The target is 5-methyltetrahydrofolate:corrinoid/iron-sulfur protein co-methyltransferase from Eubacteriales: MIIIGEKINGAIPSVREAIAKKNADLIRQRAIAQTGAGAHYIDCAPSTAPSLEYDAMVWLIGLIQEVTDTPVSIDSPDAKLLARIIGEGRLQKPGMVNSVNEEGDKCETIFPLIAGTEWNVLGLTCDKEGIPAQVDKKLDIAKRIIDKAVKYGVALDHLHIDPCVMALSTMPSSMKDFEQCIVGIHEYAPEVKVTGAISNISYEMPARKYINANCMAYAIRAGLDSAIMDPCNVDMMSTIYACEALCMIDKGGRKYNRAYRKGLIGKQK

The starting binder is a nanobody (VHH) of 115 residues: QLQLVESGGGLVQAGGSMRLSCAASRNIIQYAVGWHRQAPGKQRELVAKIFGTVANYADSVKGRFTISRDNTKNTVYLQMNSLKVEDTAVYYCAAGYISFKSPYWGQGTQVTVSS

Co-folded model of the target and the binder:
């Protein structure tokens, strides 16, 4: 499972304050902690007003790259800002673009820049009408994004499709729909990775950790390849390692056993 | 940060209609957006929410209220029909990025339904 660490995001109150006050130590500490917990990418989302977003992104990227070699996921709804960051060479190594979708020209803006490179990219199953409720409509958007990736020469194993998992409180069929999307995307393009923001499933519900853990388990069994999550969440990481052993992704549970011996799972940190 | 500004509130007679608007300071396509209300002396309650194209309603407003969104204007609407005196409250817009727990709130707009 590819883990995209979510903890450097200005939607989080402590990170919002750190960006506003330029508290560099908090950002460095979160980057170090996420790398130590096994993140494969560190997501970097200023989540500021648009006029402040570029400067905040450059500042955050700099701090992350000071303290870790873990690749950066550059996270913004503004594809032109992301293209600018890539084109200016702000990252020391290829990272991840978070994200494109079928609103406007985001794929047309990003895919030419990353084609033939080691950059990965997230594609969301939404368009100008928003996130569709129906699995078939989500799959239609996914197919359009995949077809554009082929057209521009983006390697399909560098594309992560997020079918935008909905909260159970909003859509009771959400888990079944998410599994159908995972399967349907892989049936269309076996090399494409499927991803998700798993904690969305439990929004507005009490005791969210139980629903989140089971959602992750069902998603991994259905073929989930990557997730945006808190890698420092020992319960979720323990769930991932356990499910990969059960699904024979980790044959014989060797990674599971090693993770336990290293204190990465099975204890609250 | 995301800013939300409500408008459209005011005084209306029972049985009347009113449309509230919530303008967002940035693109909200990936947000769950909702309307809450707080009557005097009562707790704040969810009225309606929309995530993507899916809307949900409190039982007390089903069939009378309609939530909708215009992503090109970054705006969410609450169409309120067949208004009752019990609908009198301050109405708040809220938006939550679905992977995070802390929603952004507007300042609220007063709706007063007179008999």
């Amino acid at each position: 499972m590819i883990i995209i660490g979510e903890k450097i995001n200005g939607a989080i109150p402590s990170v919002r304050e750190a960006i506003a006050k330029k508290n560099a130590d908090l950002i460095r500490q979160r980057a170090i902690a996420q790398t130590g917990a096994g993140a494969h990418y560190i997501d970097c989302a200023p989540s500021t007003a648009p006029s402040l977003e570029y400067d905040a992104m450059v500042w955050l990227i700099g701090l992350i790259q000071e303290v870790t070699d873990t690749p950066v996921s550059i996270d913004s709804p503004d594809a032109k800002l992301l293209a600018r960051i890539i084109g200016e060479g702000r990252l020391q190594k290829p990272g991840m673009v978070n994200s494109v979708n079928e609103e406007g020209d985001k794929c047309e803006t990003i895919f030419p820049l990353i084609a033939g490179t080691e950059w990965n990219v997230l594609g969301l199953t939404c368009d100008k009408e928003g996130i569709p409720a129906q699995v078939d409509k989500k799959l239609d958007i996914a197919k359009r994004i995949i077809d554009k990736a082929v057209k521009y020469g983006v390697a399909l194993d560098h594309l992560h499709i997020d079918p935008c998992v909905m909260a159970l409180s909003t859509m009771p069929s959400s888990m079944k729909d998410f599994e159908q999307c995972i399967v349907g995307i892989h049936e269309y393009a076996p090399e494409v990775k499927v991803t998700g923001a798993i904690s969305n499933i439990s929004y507005e519900m009490p005791a969210r950790k139980y629903i989140n853990a089971n959602c992750m388990a069902y998603a991994i069994r259905a073929g989930l390849d990557s997730a945006i999550m808190d890698p420092c969440n020992v319960d979720m990481m323990s769930t991932i390692y356990a499910c990969e052993a059960l699904c024979m992704i980790d044959k014989g549970g060797r990674k599971y056993n090693r993770a336990y011996r290293k204190g990465l799972i099975g204890k609250q940190k | 940060q995301l800013q939300l500004v409500e408008s459209g509130g005011g005084l209306v007679q029972a049985g009347g209609s009113m449309r509230l608007s919530c303008a967002a300071s940035r693109n909200i396509i990936q947000y769950a957006v909702g309307w809450h209300r707080q009557a005097p002396g009562k707790q704040r309650e969810l009225v309606a929410k929309i995530f993507g194209t899916v809307a949900n309603y409190a039982d007390s407003v089903k069939g009378r209220f309609t939530i909708s969104r215009d992503n090109t204007k970054n705006t969410v609407y609450l169409q309120m029909n067949s208004l009752k005196v019990e609908d009198t409250a301050v109405y708040y817009c809220a938006a939550g990025y679905i992977s995070f727990k802390s929603p952004y709130w507007g300042q609220g707009t007063q709706v007063t339904v007179s008999s």

The target site consists mostly of loops, with contributions from strands and helices. It offers acidic residues such as E6, D75 and E204, the basic R16 and R208, and nonpolar or aromatic surface at L124, I131, M166, Y203 and I228. Numbering is sequential along each chain and follows no antibody scheme. All structures are computed, and each change in binding reflects how a structure prediction model rates the interface, with nothing measured. Each mutant is built on and compared with the best design so far, the incumbent. Initially this is the starting nanobody, which the model cannot place reliably on the target.

V54A/I98V, in CDR2 and CDR3, has lower predicted affinity than the start. Both mutations trim an aliphatic side chain, leaving less nonpolar surface to bury. Neither design has a dependable pose, so the loss cannot be traced to a contact.

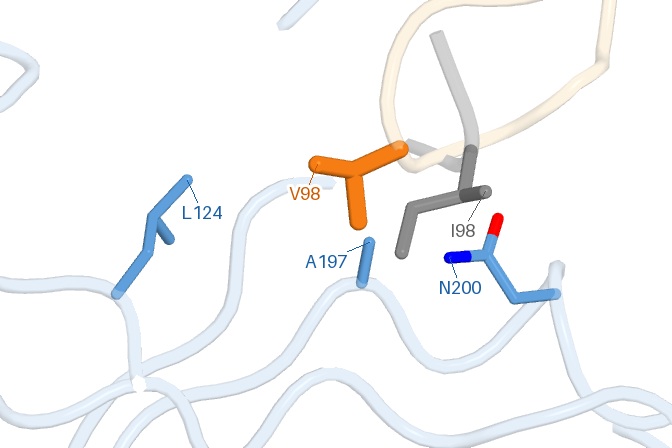
I98V near target L124, A197 and N200, with the old binder laid onto the new pose, the old side chain gray, the new one orange and target residues blue. In every panel, a dashed line is a polar contact in that particular model; the text goes by what most predictions agree on, which may be fewer bonds.

With K49Q alone, predicted affinity is lower. Glutamine keeps this CDR2 position polar but removes its positive charge. The lysine's charge or reach may be useful, although the binding geometry remains unresolved.

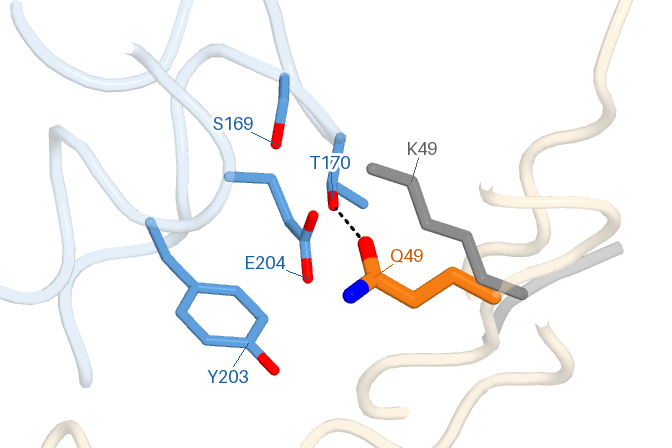
K49Q beside target S169, T170, Y203 and E204.

R26F/I29W/V54W/Y104E also lowers predicted affinity. It puts bulky aromatics into CDR1 and CDR2, replaces a CDR3 tyrosine with an acid and makes the net charge more negative. Without a reliable pose, effects of size and charge cannot be separated.

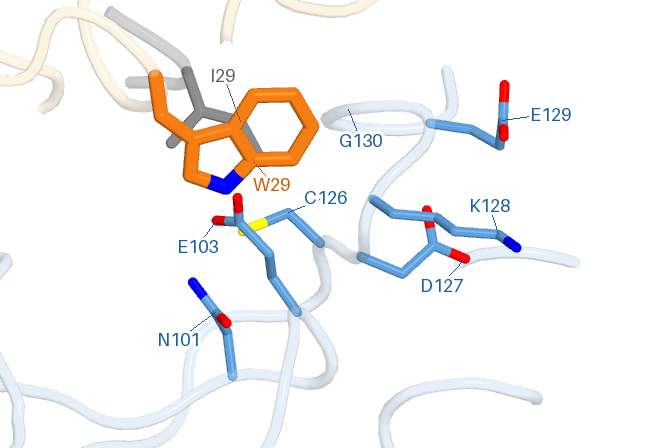
I29W with target N101, E103 and the loop from C126 to G130.

For N27T/G52E/N56D/S99G, predicted affinity falls below the incumbent's. Alongside a modest change in CDR1, the mutant adds acidic side chains to CDR2 and a flexible glycine to CDR3. Its placement is too uncertain to show which matters.

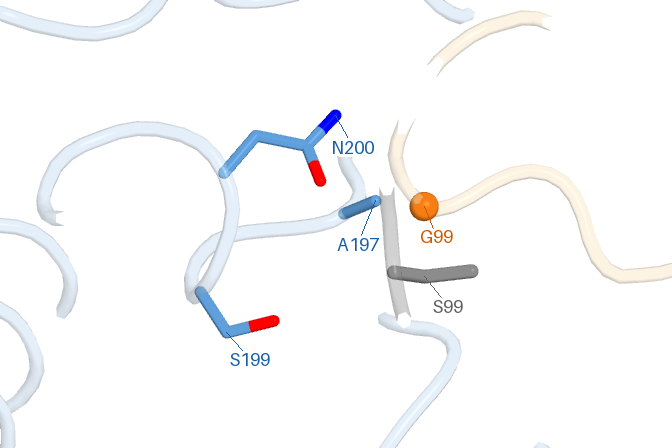
S99G near target A197, S199 and N200.

K49S gives lower predicted affinity. Serine, like glutamine, is polar and neutral, but it is much shorter. That both fare worse suggests a role for the charge of binder K49, though there are no trustworthy contacts to confirm it.

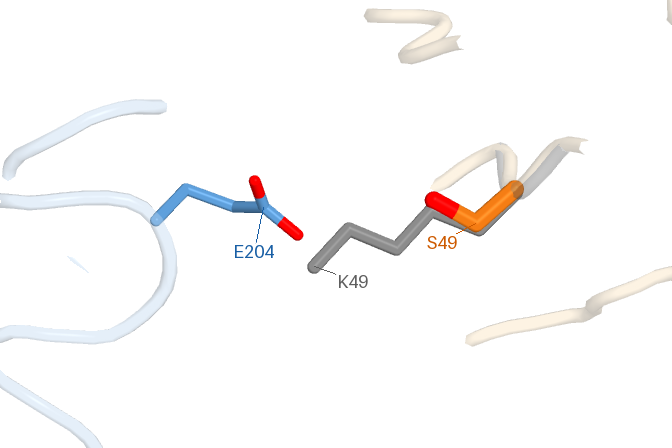
K49S and target E204, with the old binder laid onto the new pose.

Predicted affinity is lower for Q30V/K49Y. A small branched side chain replaces the CDR1 glutamine, and an aromatic ring replaces the CDR2 lysine. The result fits the other substitutions at position 49, but the pose is unsettled and Q30V may contribute.

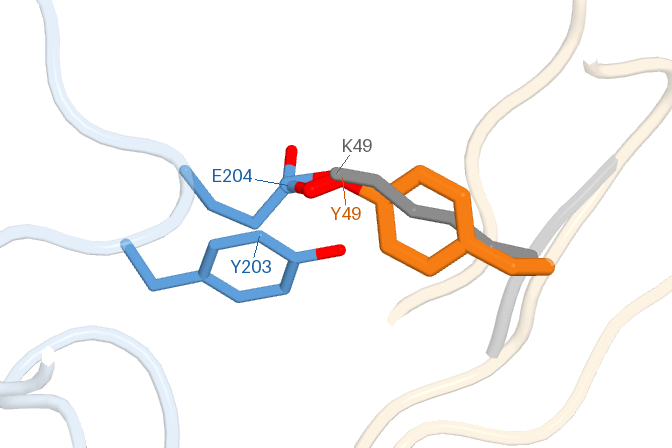
K49Y near target Y203 and E204, with the old binder superposed on the new pose.

Q30I/F51Y/T53W/I98S lowers predicted affinity as well. CDR1 becomes more hydrophobic, CDR2 gains aromatic bulk, and CDR3 trades isoleucine for a small polar residue. The model again finds no convincing arrangement, leaving the cause open.

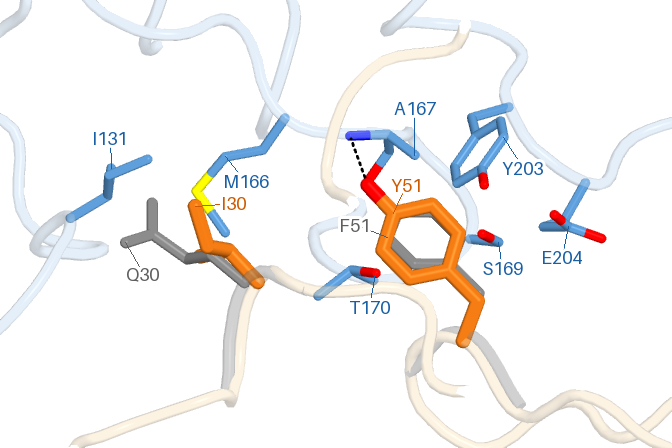
F51Y and Q30I with target I131, M166, T170, Y203 and E204, the old binder overlaid on the new pose.

V54I/G96F leaves predicted affinity about the same. The larger hydrophobic side chains in CDR2 and CDR3 are tolerated together, but they do not settle the nanobody in a definite orientation. The starting design remains the incumbent.

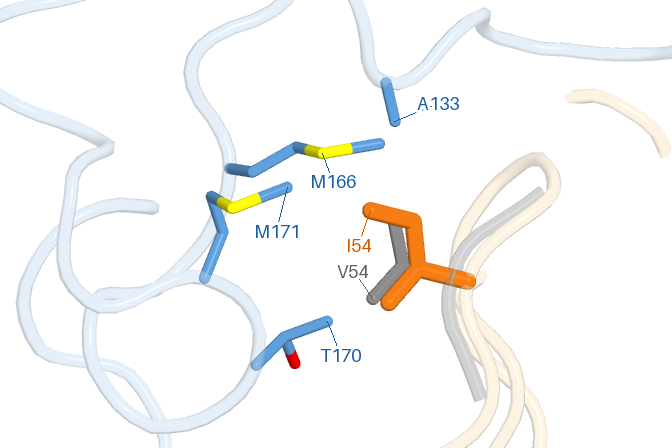
V54I among target A133, M166, T170 and M171.

With G96V/S99R, both in CDR3, predicted affinity is far higher. The binder now adopts a defined pose, in which V96 rests against target Y203 while R99 forms a salt bridge with target E6 and packs against A197. Arginine can reach an acid that serine probably could not, and valine supplies nonpolar surface that glycine lacks while perhaps stiffening the loop. Neither mutation is tested alone, so the gain belongs to the pair. This mutant becomes the incumbent.

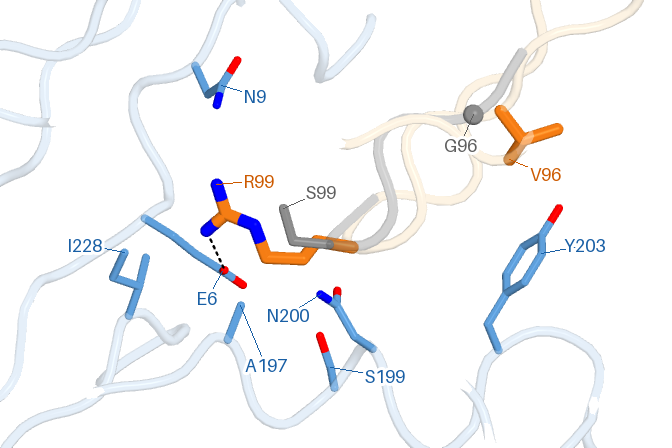
G96V and S99R with target E6, N9, A197, N200, Y203 and I228.

Adding Q30R in CDR1 makes little difference to predicted affinity. The glutamine only grazes target L124, whereas the arginine makes a salt bridge with target D75 and hydrogen bonds to N98 and S99. Binder R99 also gains contact with target I228. The cost of stripping water from a charged group may offset these new interactions. The mutation is not kept.

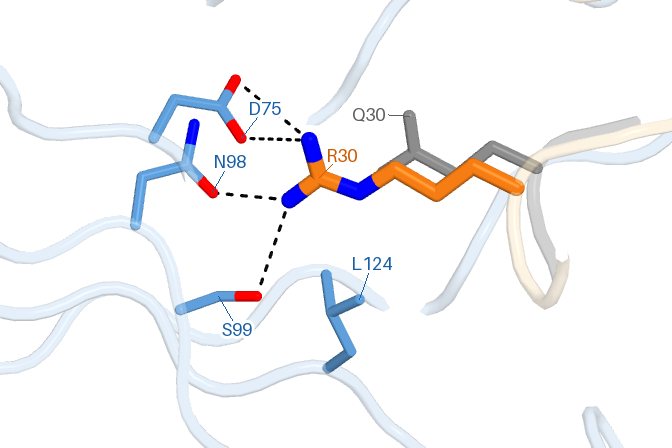
Q30R with target D75, N98, S99 and L124.

K49H/S102R has far lower predicted affinity. In the incumbent, K49 in CDR2 forms a salt bridge with target E204, and S102 in CDR3 lightly brushes target A11 and P13. The mutant no longer has a reliable pose. Histidine is shorter than lysine and mostly neutral, so loss of the salt bridge is a plausible cause, consistent with every earlier replacement of K49. A bulky arginine at position 102 could also crowd the target.

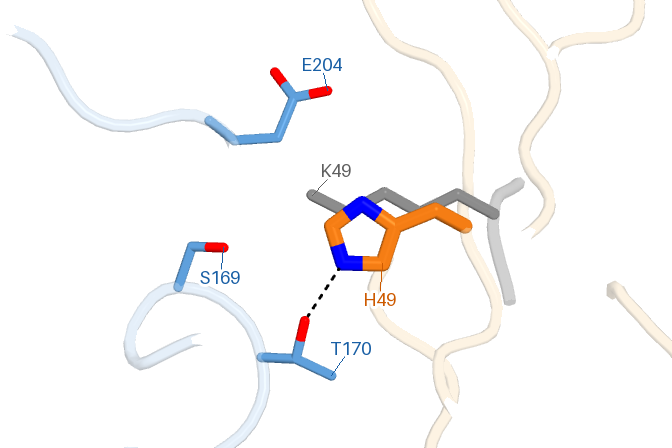
K49H beside target S169, T170 and E204.

Predicted affinity is essentially unchanged by R26L. The CDR1 arginine hydrogen bonds to the backbone of target S47 and T48 and lies against S47. Leucine offers only packing against T48, and binder I29 loses its contact with target G130. The hydrogen bonds therefore seem to add little net benefit, perhaps because water serves this loop about as well. The incumbent retains R26.

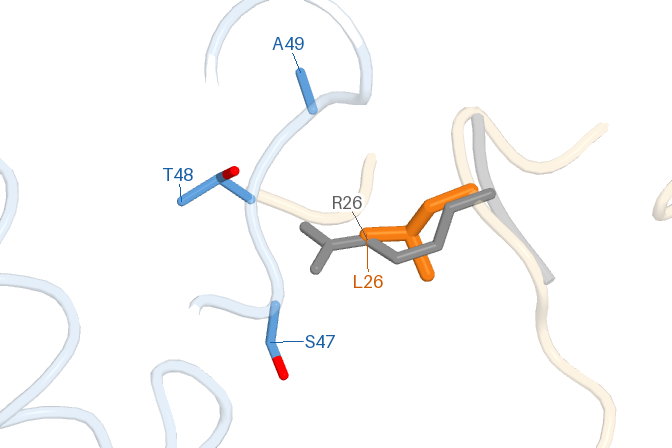
R26L next to target S47, T48 and A49.

K101E, a charge reversal in CDR3, gives higher predicted affinity. The lysine makes only marginal contact with target R208, which carries the same charge. Glutamate forms a salt bridge with R208 and packs against both it and target Y203, so a likely repulsion becomes an attraction. Nearby, binder R99 shifts its packing from target A197 to I228. K101E joins G96V/S99R in the incumbent.

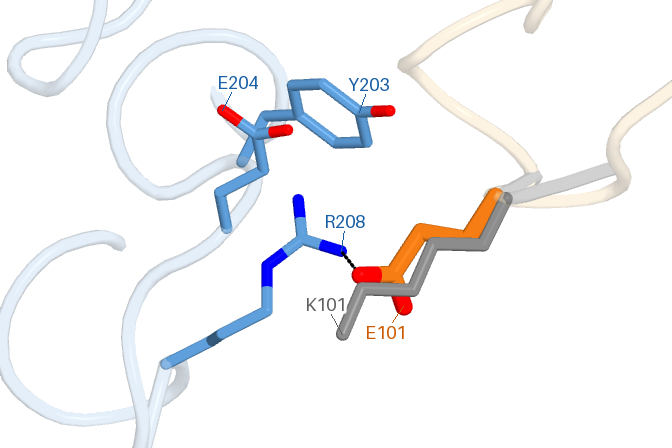
K101E with target Y203, E204 and R208.

On this background, Q30R again yields about the same predicted affinity. The glutamine now packs against target L124, and the arginine exchanges that contact for the salt bridge to target D75 and hydrogen bonds to N98 and S99 seen before. In both backgrounds, a richer polar network brings no clear computed gain. The incumbent stays as it is.

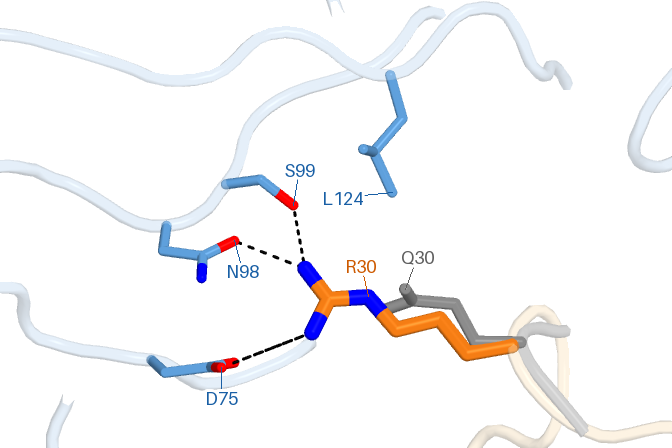
Q30R in the K101E background, near target D75, N98, S99 and L124.

For I29R/V96K/R99V/F100V, predicted affinity is far lower. Each mutation alters a residue that touches the target in the incumbent. In CDR1, I29 lies against target C126 and G130. In CDR3, V96 meets target Y203, R99 pairs with E6 and contacts I228, and F100 covers E6, N9, A11 and I12. The mutant puts charges at the aliphatic positions and cuts the arginine and phenylalanine down to valine, and the model can no longer place it with confidence. Lost packing and the lost salt bridge are likely causes, but no single mutation can be blamed.

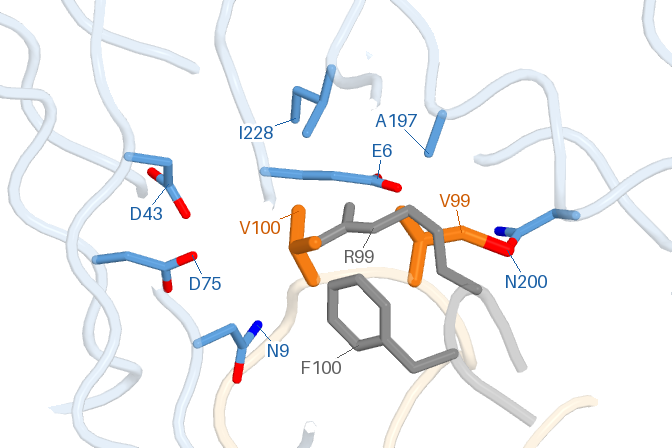
R99V and F100V with target E6, N9, D43, D75, A197, N200 and I228.

Q30R/A32L/T53Q/Y97F has higher predicted affinity and becomes the incumbent. In CDR1, R30 forms the salt bridge with target D75 while preserving the packing on L124. Binder A32 had no stable contact, but the longer leucine reaches target Y203, which binder V96 ceases to touch.

In CDR2, T53 hydrogen bonded to the backbone of target I131 and A133. Q53 keeps the backbone-to-backbone bond with I131, reaches the backbone of target E129 and packs against I131 and P132. In CDR3, Y97 rested on target A11, whereas F97 only skims N9 and A11. Since Q30R alone was neutral twice, the added packing at positions 32 and 53 is a reasonable explanation, but the mutations are not isolated and may depend on one another.

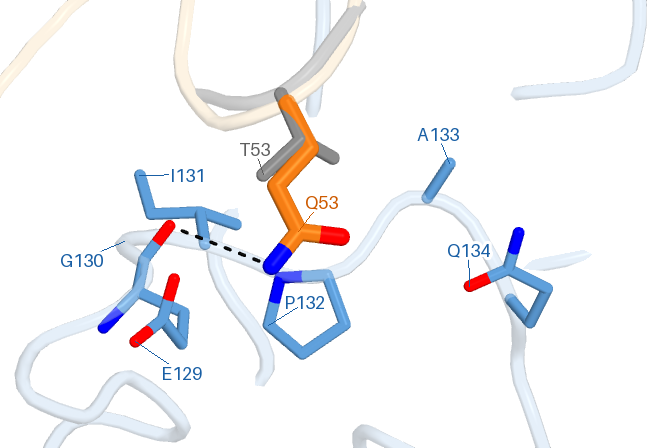
T53Q along the target loop from E129 to Q134.

The best design overall carries Q30R/A32L/T53Q/G96V/Y97F/S99R/K101E: QLQLVESGGGLVQAGGSMRLSCAASRNIIRYLVGWHRQAPGKQRELVAKIFGQVANYADSVKGRFTISRDNTKNTVYLQMNSLKVEDTAVYYCAAVFIRFESPYWGQGTQVTVSS

Its predicted affinity is far higher than that of the start, and its interface is modelled with confidence.

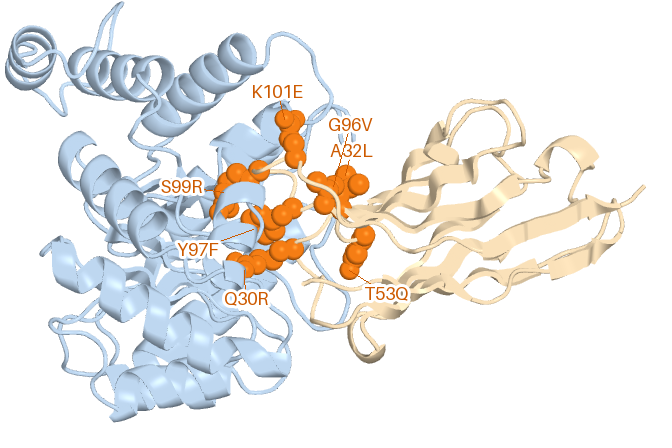
The whole final complex, with the target pale blue, the binder pale orange and side chains that differ from the start as orange spheres.

Against this target, the predictions favor a CDR3 that combines matched charges with hydrophobic packing. That means arginine at 99 for target E6, glutamate at 101 for target R208, an aromatic ring at 100 against target N9, A11 and I12, and an aliphatic residue at 98 against target N200 and Y203. Y203 also accepts nonpolar contact from binder position 96 or 32. In CDR2, they favor lysine at 49 opposite target E204, hydrophobic residues at 51 and 54 around target M166, and a polar residue at 53 that hydrogen bonds to the target loop around I131.

In CDR1, the preferred design keeps isoleucine at 29 against target C126 and G130. Arginine at 30 suits target D75 but gives no clear gain alone, and position 26 accepts leucine about as well as arginine. The predictions argue against replacing K49 or facing target R208 with a positive residue at 101. With less certainty, because the evidence comes from combined mutations, they also disfavor shrinking residues 98 to 100, placing charges at 29 and 96, and putting a bulky basic residue at 102.